# Mutating a nanobody against a DUF559 protein

The target is a DUF559 domain-containing protein from a Planctomycetota bacterium.

Target sequence: MASGSPSRRDGEPVYSVEYRRKLRAAQTKAEGLVWAMVRNRRLGGFKFRRQFAIEKMIVDFVCLDQFLIVELDGGYHDMTIEKDIERDRILNEKGFRVFRVPNEQVLQDADAVARGILKMLNTTPSP

Starting nanobody, numbered sequentially along its chain: QVQLQESGGGLVQAGGSLTLSCAVSGLTFSGLNMGWFRQAPGKEREFVAAIIAVDDSTYYTDSVKGRFTISRDNAKNTVFLQMNSLKPEDTAVYYCAATQTVYFTPKWTAELFNYWGQGTQVTVSS

Predicted starting complex, target first:
């Protein structure tokens, strides 16, 4: 966000504010859709928890019995790949598999996402 | 620390076949999602094929569908790319890649993969 950069009248870039607001709204909606599909054992009878603490990290959704973490990703341009790699490595060392879904994919086809999660749940992780 | 080592590249005539192998050293090969990428001179690295750890689902770029097959042997910690009906346009350095994360309907770009091999040259002569 450089050339033709928005002014920072209040120390906040105009484009950055609008962009962040859009990302937060999409993430909030996507989180709601995923919780609705997994809560109360609705997806395959598996128990999910949301906003669960593992190793100083808060994961979006987790099924502890199957060691499956579901993480909702923001837009491509906001990815912190190096942080995600280290985060996922730590979780993998503790036995968890990570399934990452872009918020947009949840919004476009929640049923396909649910089928993807269920497929992961029906595969027992190797010790 | 996952290490990836490709082999099987070489010179082949158009219409021929090659099998690429990628040996993986690391603790959890069966949990890794594996892919092949290729890079021709002066071009960006492009996706070729992927195989997903959870169910061995496979994905291919359109230009190789029906000609290339990705497979894996968990007992040997090895992923393969069987390349048939090779064309001069398939000439490239082929890279093995891996990630521990499963992405739903990914764009299959290099950014999705955490680990990379050093590459093996495939040259298809006319």

All structures and binding outcomes here are computed predictions, and none comes from an experiment.

Round 1. Problem: The starting nanobody is the first template, the best design so far, and has no reliable pose from which to read contacts. Are T101I, V102Y and Y103M, in its CDR3 loop, together affinity-enhancing, affinity-reducing or neutral? Solution: Affinity-reducing, by prediction. The pose remains uncertain, so contacts cannot explain the loss.

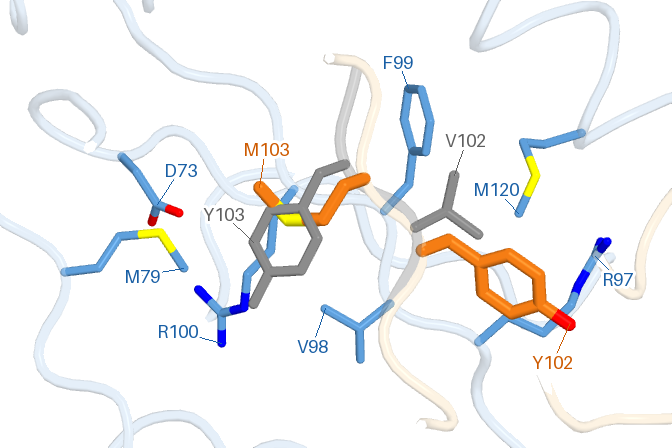
V102Y and Y103M are shown with old side chains gray, new ones orange and target residues blue, including Val98, Phe99 and Arg100. Each close-up shows one of several predicted models, with close polar atoms joined by dashes; the discussion ignores those that don't recur across predictions.

Round 2. Problem: Y103F removes a hydroxyl from CDR3, and F104G removes the neighboring side chain entirely. What is the binding verdict? Solution: Unfavorable, with weaker predicted binding. No dependable pose emerges, though losing a large hydrophobic ring is a plausible cost.

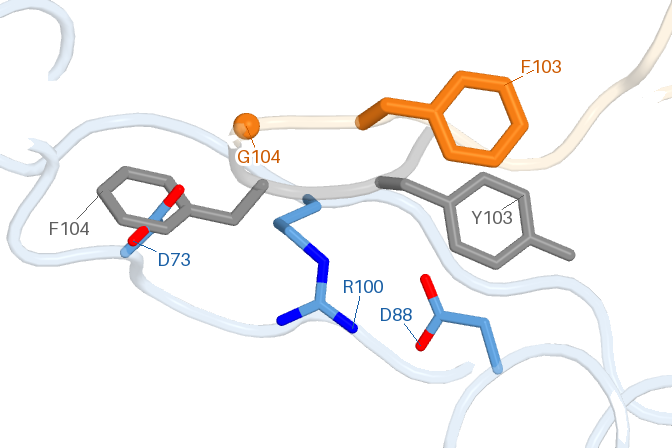
F104G and Y103F appear with target Asp73, Asp88 and Arg100, the old binder overlaid on the new pose.

Round 3. Problem: S30D adds negative charge to CDR1, and T101S trims a methyl group from CDR3. Is this a worse binder than the template? Solution: Yes, it is predicted to bind worse. Its placement is unresolved, and neither mutation can be singled out.

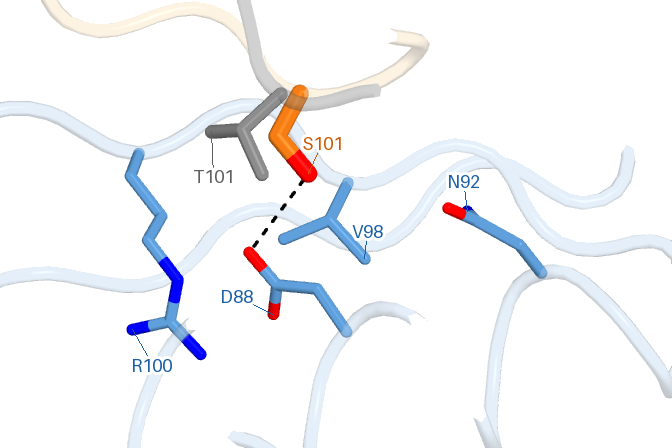
T101S is shown with target Asp88, Asn92, Val98 and Arg100.

Round 4. Problem: D55K reverses a charge in CDR2, while Q100N shortens an amide side chain and T101R adds positive charge in CDR3. Do they bring about stronger binding? Solution: No, predicted binding weakens. The more positive loops still find no convincing position on the target.

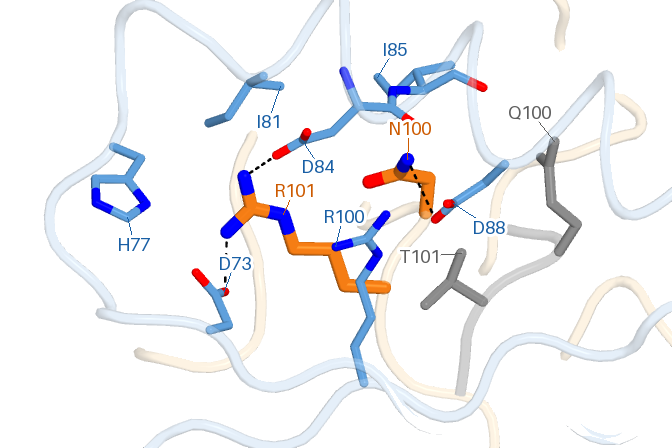
T101R and Q100N appear with target residues including Asp84, Ile85 and Asp88.

Round 5. Problem: F104H exchanges a CDR3 phenyl ring for a smaller, more polar imidazole. Does the variant lose affinity? Solution: Yes, predicted affinity is lost. This single mutation suggests that hydrophobicity matters here, although there is no trustworthy pose to confirm it.

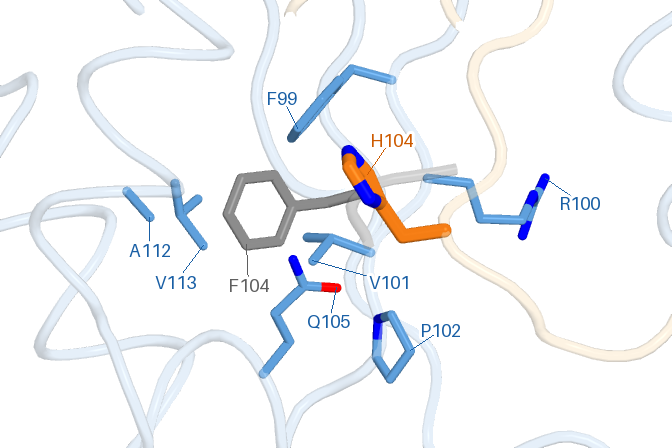
F104H is shown with target residues including Phe99, Val101, Ala112 and Val113.

Round 6. Problem: Q100N now accompanies T101W, which puts a bulky indole in CDR3. How should their effect on affinity be classified? Solution: As affinity-reducing in the prediction. The added aromatic surface does not settle the pose, and the cause stays open.

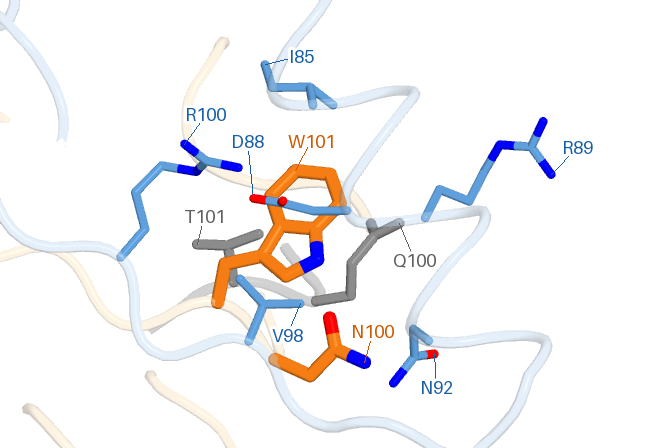
T101W and Q100N appear with target residues including Asp88, Arg89 and Asn92.

Round 7. Problem: S57G removes a CDR2 side chain, while T101R and E111I make CDR3 more positive. What is the verdict on this trio? Solution: Unfavorable, as computed binding is weaker. There are no reliable contacts to account for it.

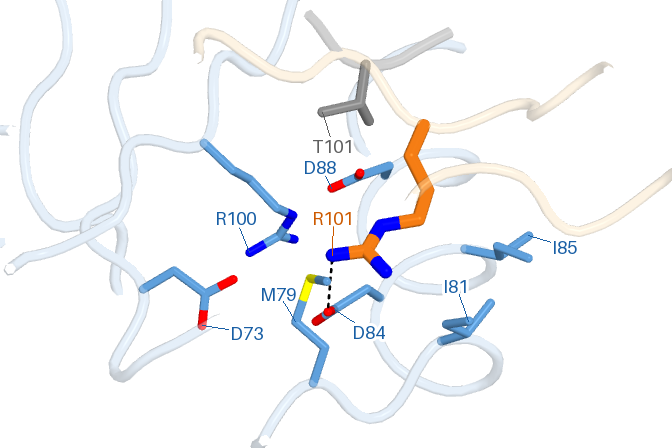
T101R is shown with target residues including Asp73, Asp84 and Asp88.

Round 8. Problem: T105G replaces a branched CDR3 residue with glycine. Does the nanobody bind worse than the template? Solution: Yes, it is expected to bind worse. Glycine may loosen the loop, but with the pose undetermined this is conjecture.

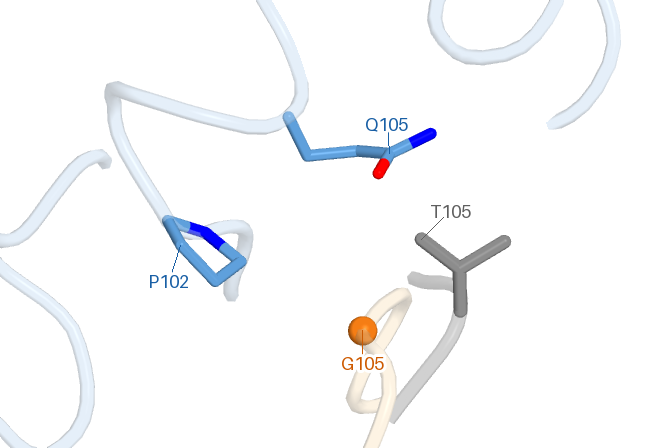
T105G appears with target Pro102 and Gln105.

Round 9. Problem: G31Q gives CDR1 an amide side chain, and Q100Y gives CDR3 another aromatic ring. Neither old residue has assignable contacts. Does stronger binding result? Solution: Yes, predicted binding strengthens, and both mutations enter the template. A credible pose now appears, with binder Gln31 against target Pro125 and binder Tyr100 against Asn92 on a target helix. The larger side chains may help locate the loops, though their separate contributions are unknown.

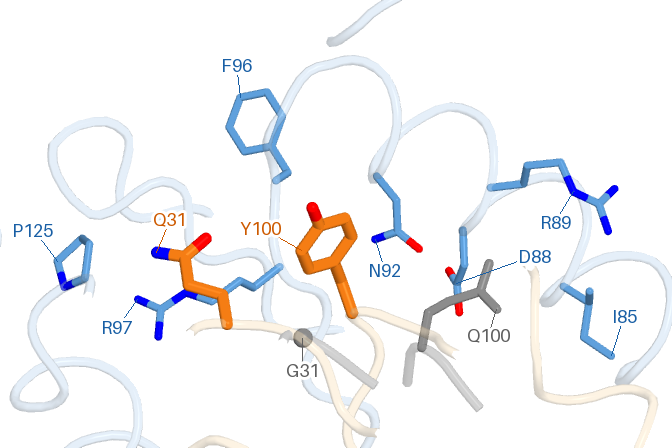
Q100Y and G31Q are shown with target residues including Arg89, Asn92 and Pro125.

Round 10. Problem: Binder Val102 forms backbone hydrogen bonds with Val98 and Arg100 on a target strand and rests against target Phe99 and Met120. Binder Phe104 also pairs with the Arg100 backbone and nestles among target Phe99, Val101, Gln105, Ala112 and Val113. Do V102G and F104L cost affinity? Solution: Yes, predicted affinity falls sharply, and the pose becomes uncertain again. Shrinking both side chains probably removes hydrophobic packing, and flexible glycine may also undermine the strand pairing.

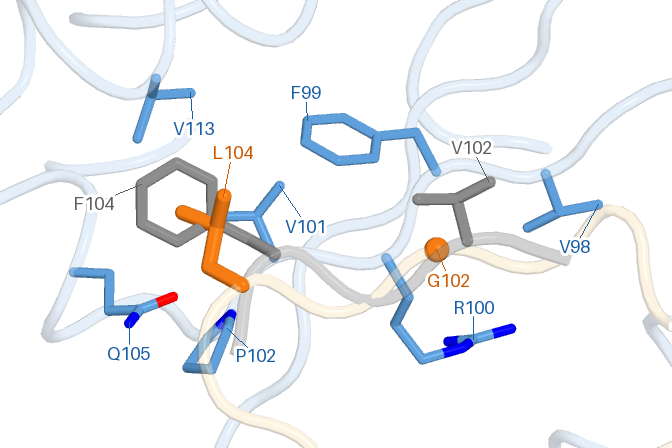
F104L and V102G appear with target residues including Val98, Phe99, Arg100 and Val113.

Round 11. Problem: In CDR3, Tyr103 lies against target Arg100, Phe104 occupies the largely hydrophobic patch around target Phe99, and Glu111 only grazes target Ile85. Do Y103F, F104Y and E111R enhance affinity, reduce it or leave it unchanged? Solution: They reduce predicted affinity. Binder Phe103 keeps its predecessor's contact, and Arg111 hydrogen-bonds to the backbone of target Tyr76. Binder Tyr104 retains the backbone pairing but loses target Ala112 and Val113, perhaps because a hydroxyl suits those nonpolar residues poorly.

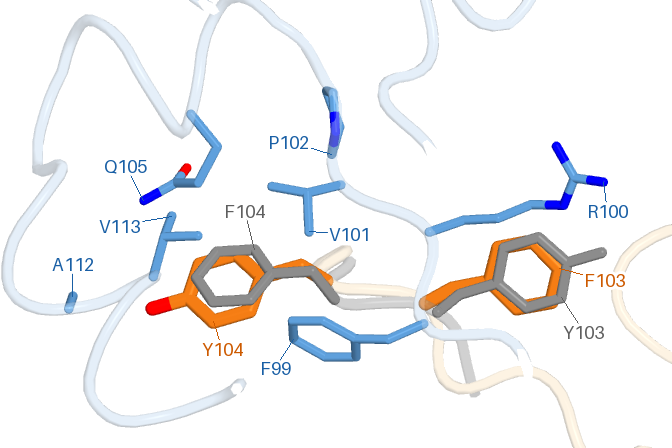
F104Y and Y103F are shown with target residues including Phe99, Arg100, Ala112 and Val113.

Round 12. Problem: Binder Ile52, in CDR2, has no consistent target contact, while Tyr103 meets target Arg100 and Glu111 brushes target Ile85. What is the verdict on I52S, Y103F and E111R? Solution: Favorable, with stronger predicted binding, so all three join the template. Binder Ser52 also lacks a steady partner, and Phe103 stays against target Arg100. Binder Arg111 forms a salt bridge with target Glu82, hydrogen-bonds to the Asp78 backbone and lies along Ile81. Elsewhere, binder Tyr115 gains contact with target Arg89. Placing positive charge beside an acidic stretch is a likely benefit, but this round does not isolate it.

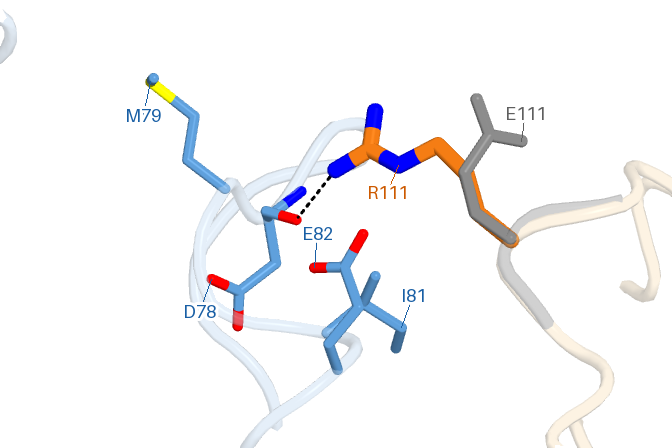
E111R appears with target Asp78, Met79, Ile81 and Glu82, the old binder overlaid on the new pose.

Round 13. Problem: In CDR3, Thr99 skims target Ile85, Phe104 fills its hydrophobic patch, and Thr105 leans on target Gln105. Is the binder worse after T99D, F104Y and T105F? Solution: Yes, it is predicted to bind far worse. Binder Asp99 gains a salt bridge with target Lys83, but Phe105 scarcely reaches target Gln105, and Tyr115 loses target Arg89. Binder Tyr104 keeps all the old contacts this time, so lost packing cannot be a general explanation for tyrosine there. The contacts only partly explain so large a drop.

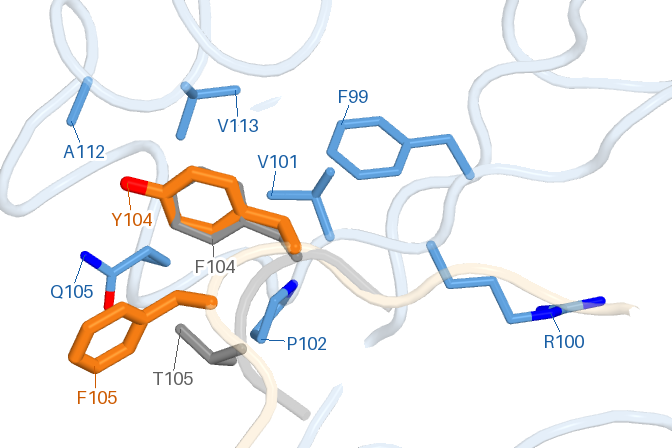
F104Y and T105F are shown with target residues including Phe99, Val101 and Gln105.

Round 14. Problem: T105F now stands alone, replacing the small binder threonine that touches target Gln105. Does it bring about stronger binding than the template's? Solution: No, modelled binding weakens. The new ring still meets Gln105, but binder Tyr115 again parts from target Arg89, suggesting that the bulk shifts the loop. The loss is smaller than in round 13, so T99D, F104Y or both probably add to the damage there.

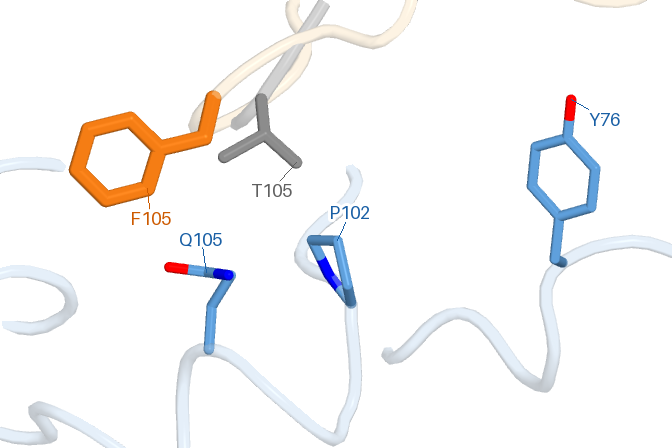
T105F appears with target Tyr76, Pro102 and Gln105.

Round 15. Problem: V102A shrinks the binder side chain beside target Phe99 and Met120, while F104W enlarges the ring beside target Val101, Ala112 and Val113. Does this variant lose affinity? Solution: Yes, computed affinity drops. Both positions retain their backbone bonds and packing partners, and binder Trp104 adds contact with target Pro102 and a hydrogen bond to Gln105. However, binder Tyr115 loses target Arg89. Alanine may fill its space less well, or the indole may displace the loop enough to outweigh its local gains.

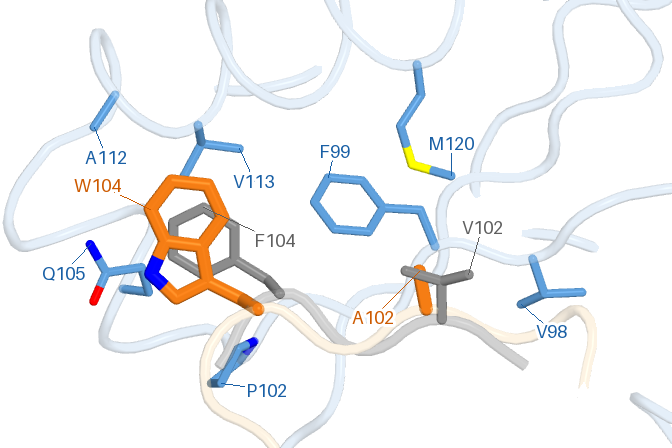
F104W and V102A are shown with target residues including Phe99, Pro102, Gln105 and Met120.

Round 16. Problem: Binder Val102 pairs with the target strand beside Phe99 and Met120, and binder Arg111 engages target Asp78, Ile81 and Glu82. Is V102N with R111K affinity-enhancing, affinity-reducing or neutral? Solution: Affinity-enhancing, by prediction, and this becomes the template. Binder Asn102 keeps valine's contacts and adds a hydrogen bond to the backbone of target Val98. Binder Lys111 touches target Ile81 and Glu82 without arginine's salt bridge or hydrogen bond, while binder Phe103 picks up target Tyr76. The asparagine amide plausibly reinforces the strand pairing enough to offset the lost polar bonds.

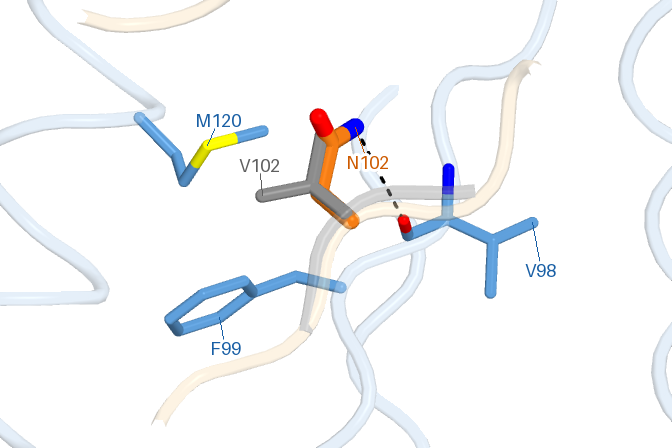
V102N appears with target Val98, Phe99 and Met120.

Round 17. Problem: Binder Lys111 rests against target Ile81 and Glu82. What is the binding verdict on K111R? Solution: Favorable, with stronger predicted binding, and the template takes the arginine. The salt bridge to target Glu82 and the hydrogen bond to the Asp78 backbone return, although binder Asp55 and Phe103 lose packing against target Lys119 and Tyr76, respectively. Since the charge is unchanged, arginine's reach and broad hydrogen-bonding group probably make the difference. This design differs from that of round 12 only by V102N, so the asparagine also earns credit of its own.

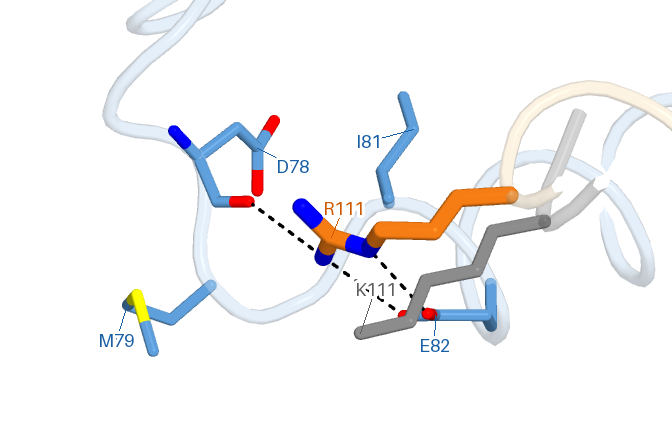
K111R is shown with target Asp78, Met79, Ile81 and Glu82.

Round 18. Problem: In CDR2, Val54 sits against target Lys119, Met120 and Thr123. In CDR3, Thr101 hydrogen-bonds to target Asp88 and touches Arg100, while binder Tyr115 lies on target Arg89. Is the binder worse after V54I, T101Y and Y115S? Solution: Yes, it is predicted to bind far worse, and it can no longer be placed reliably. Tyrosine may be too large for threonine's polar site, serine lacks the ring that meets Arg89, and isoleucine may crowd the CDR2 contact. Their effects cannot be separated.

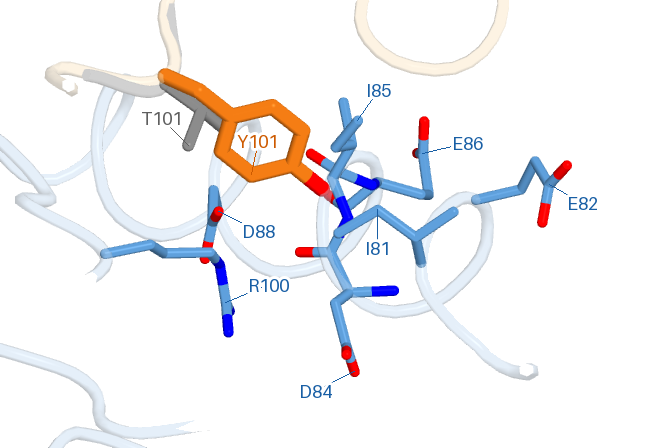
T101Y appears with target residues including Ile85, Asp88 and Arg100, the variant overlaid on the template's pose.

The best design overall comes from round 17 and carries G31Q, I52S, Q100Y, V102N, Y103F and E111R. It is predicted to bind far better than the start, with a confidently modelled interface.

Final sequence: QVQLQESGGGLVQAGGSLTLSCAVSGLTFSQLNMGWFRQAPGKEREFVAAISAVDDSTYYTDSVKGRFTISRDNAKNTVFLQMNSLKPEDTAVYYCAATYTNFFTPKWTARLFNYWGQGTQVTVSS

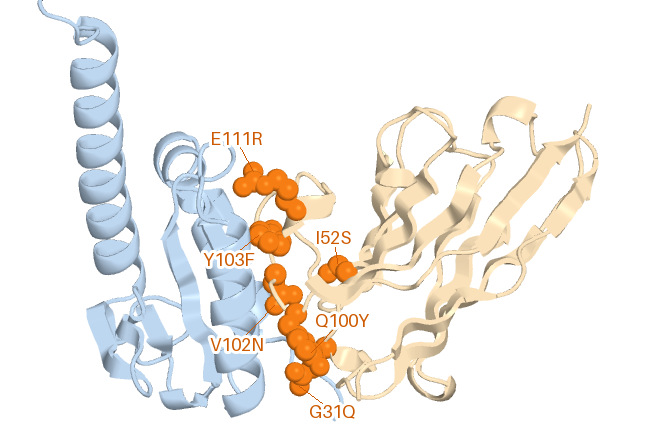
The whole final complex shows the target in pale blue, the binder in pale orange and side chains that differ from the start as orange spheres.

For this target, the predictions favor a CDR3 that pairs its backbone with the target strand at Val98 and Arg100. Asparagine does best among the residues tried at binder position 102, apparently by adding a hydrogen bond to that pairing. Phenylalanine is favored at 104, facing target Phe99, Val101, Ala112 and Val113. Compact threonines suit binder positions 101 and 105, beside target Asp88 and Gln105, while binder Phe103 supplies packing against target Ile85 and Arg100.

Around this core, the predictions prefer arginine to lysine at binder position 111, where it reaches target Glu82 and the Asp78 backbone. Binder Gln31 ends up hydrogen-bonded to target Asn92, which also supports the ring of binder Tyr100. Binder Leu112 and Asn114 cover target Ile85, and Tyr115 covers target Arg89. From CDR2, Val54 offers a nonpolar surface near target Met120, and Asp55 forms a salt bridge with target Lys119.

The predictions discourage glycine or phenylalanine at binder position 105 and histidine at 104, each tested alone. They also argue against other replacements of Phe104, replacing Thr101, shrinking residue 102 or disturbing the Tyr115 contact, although that evidence is mixed with other changes.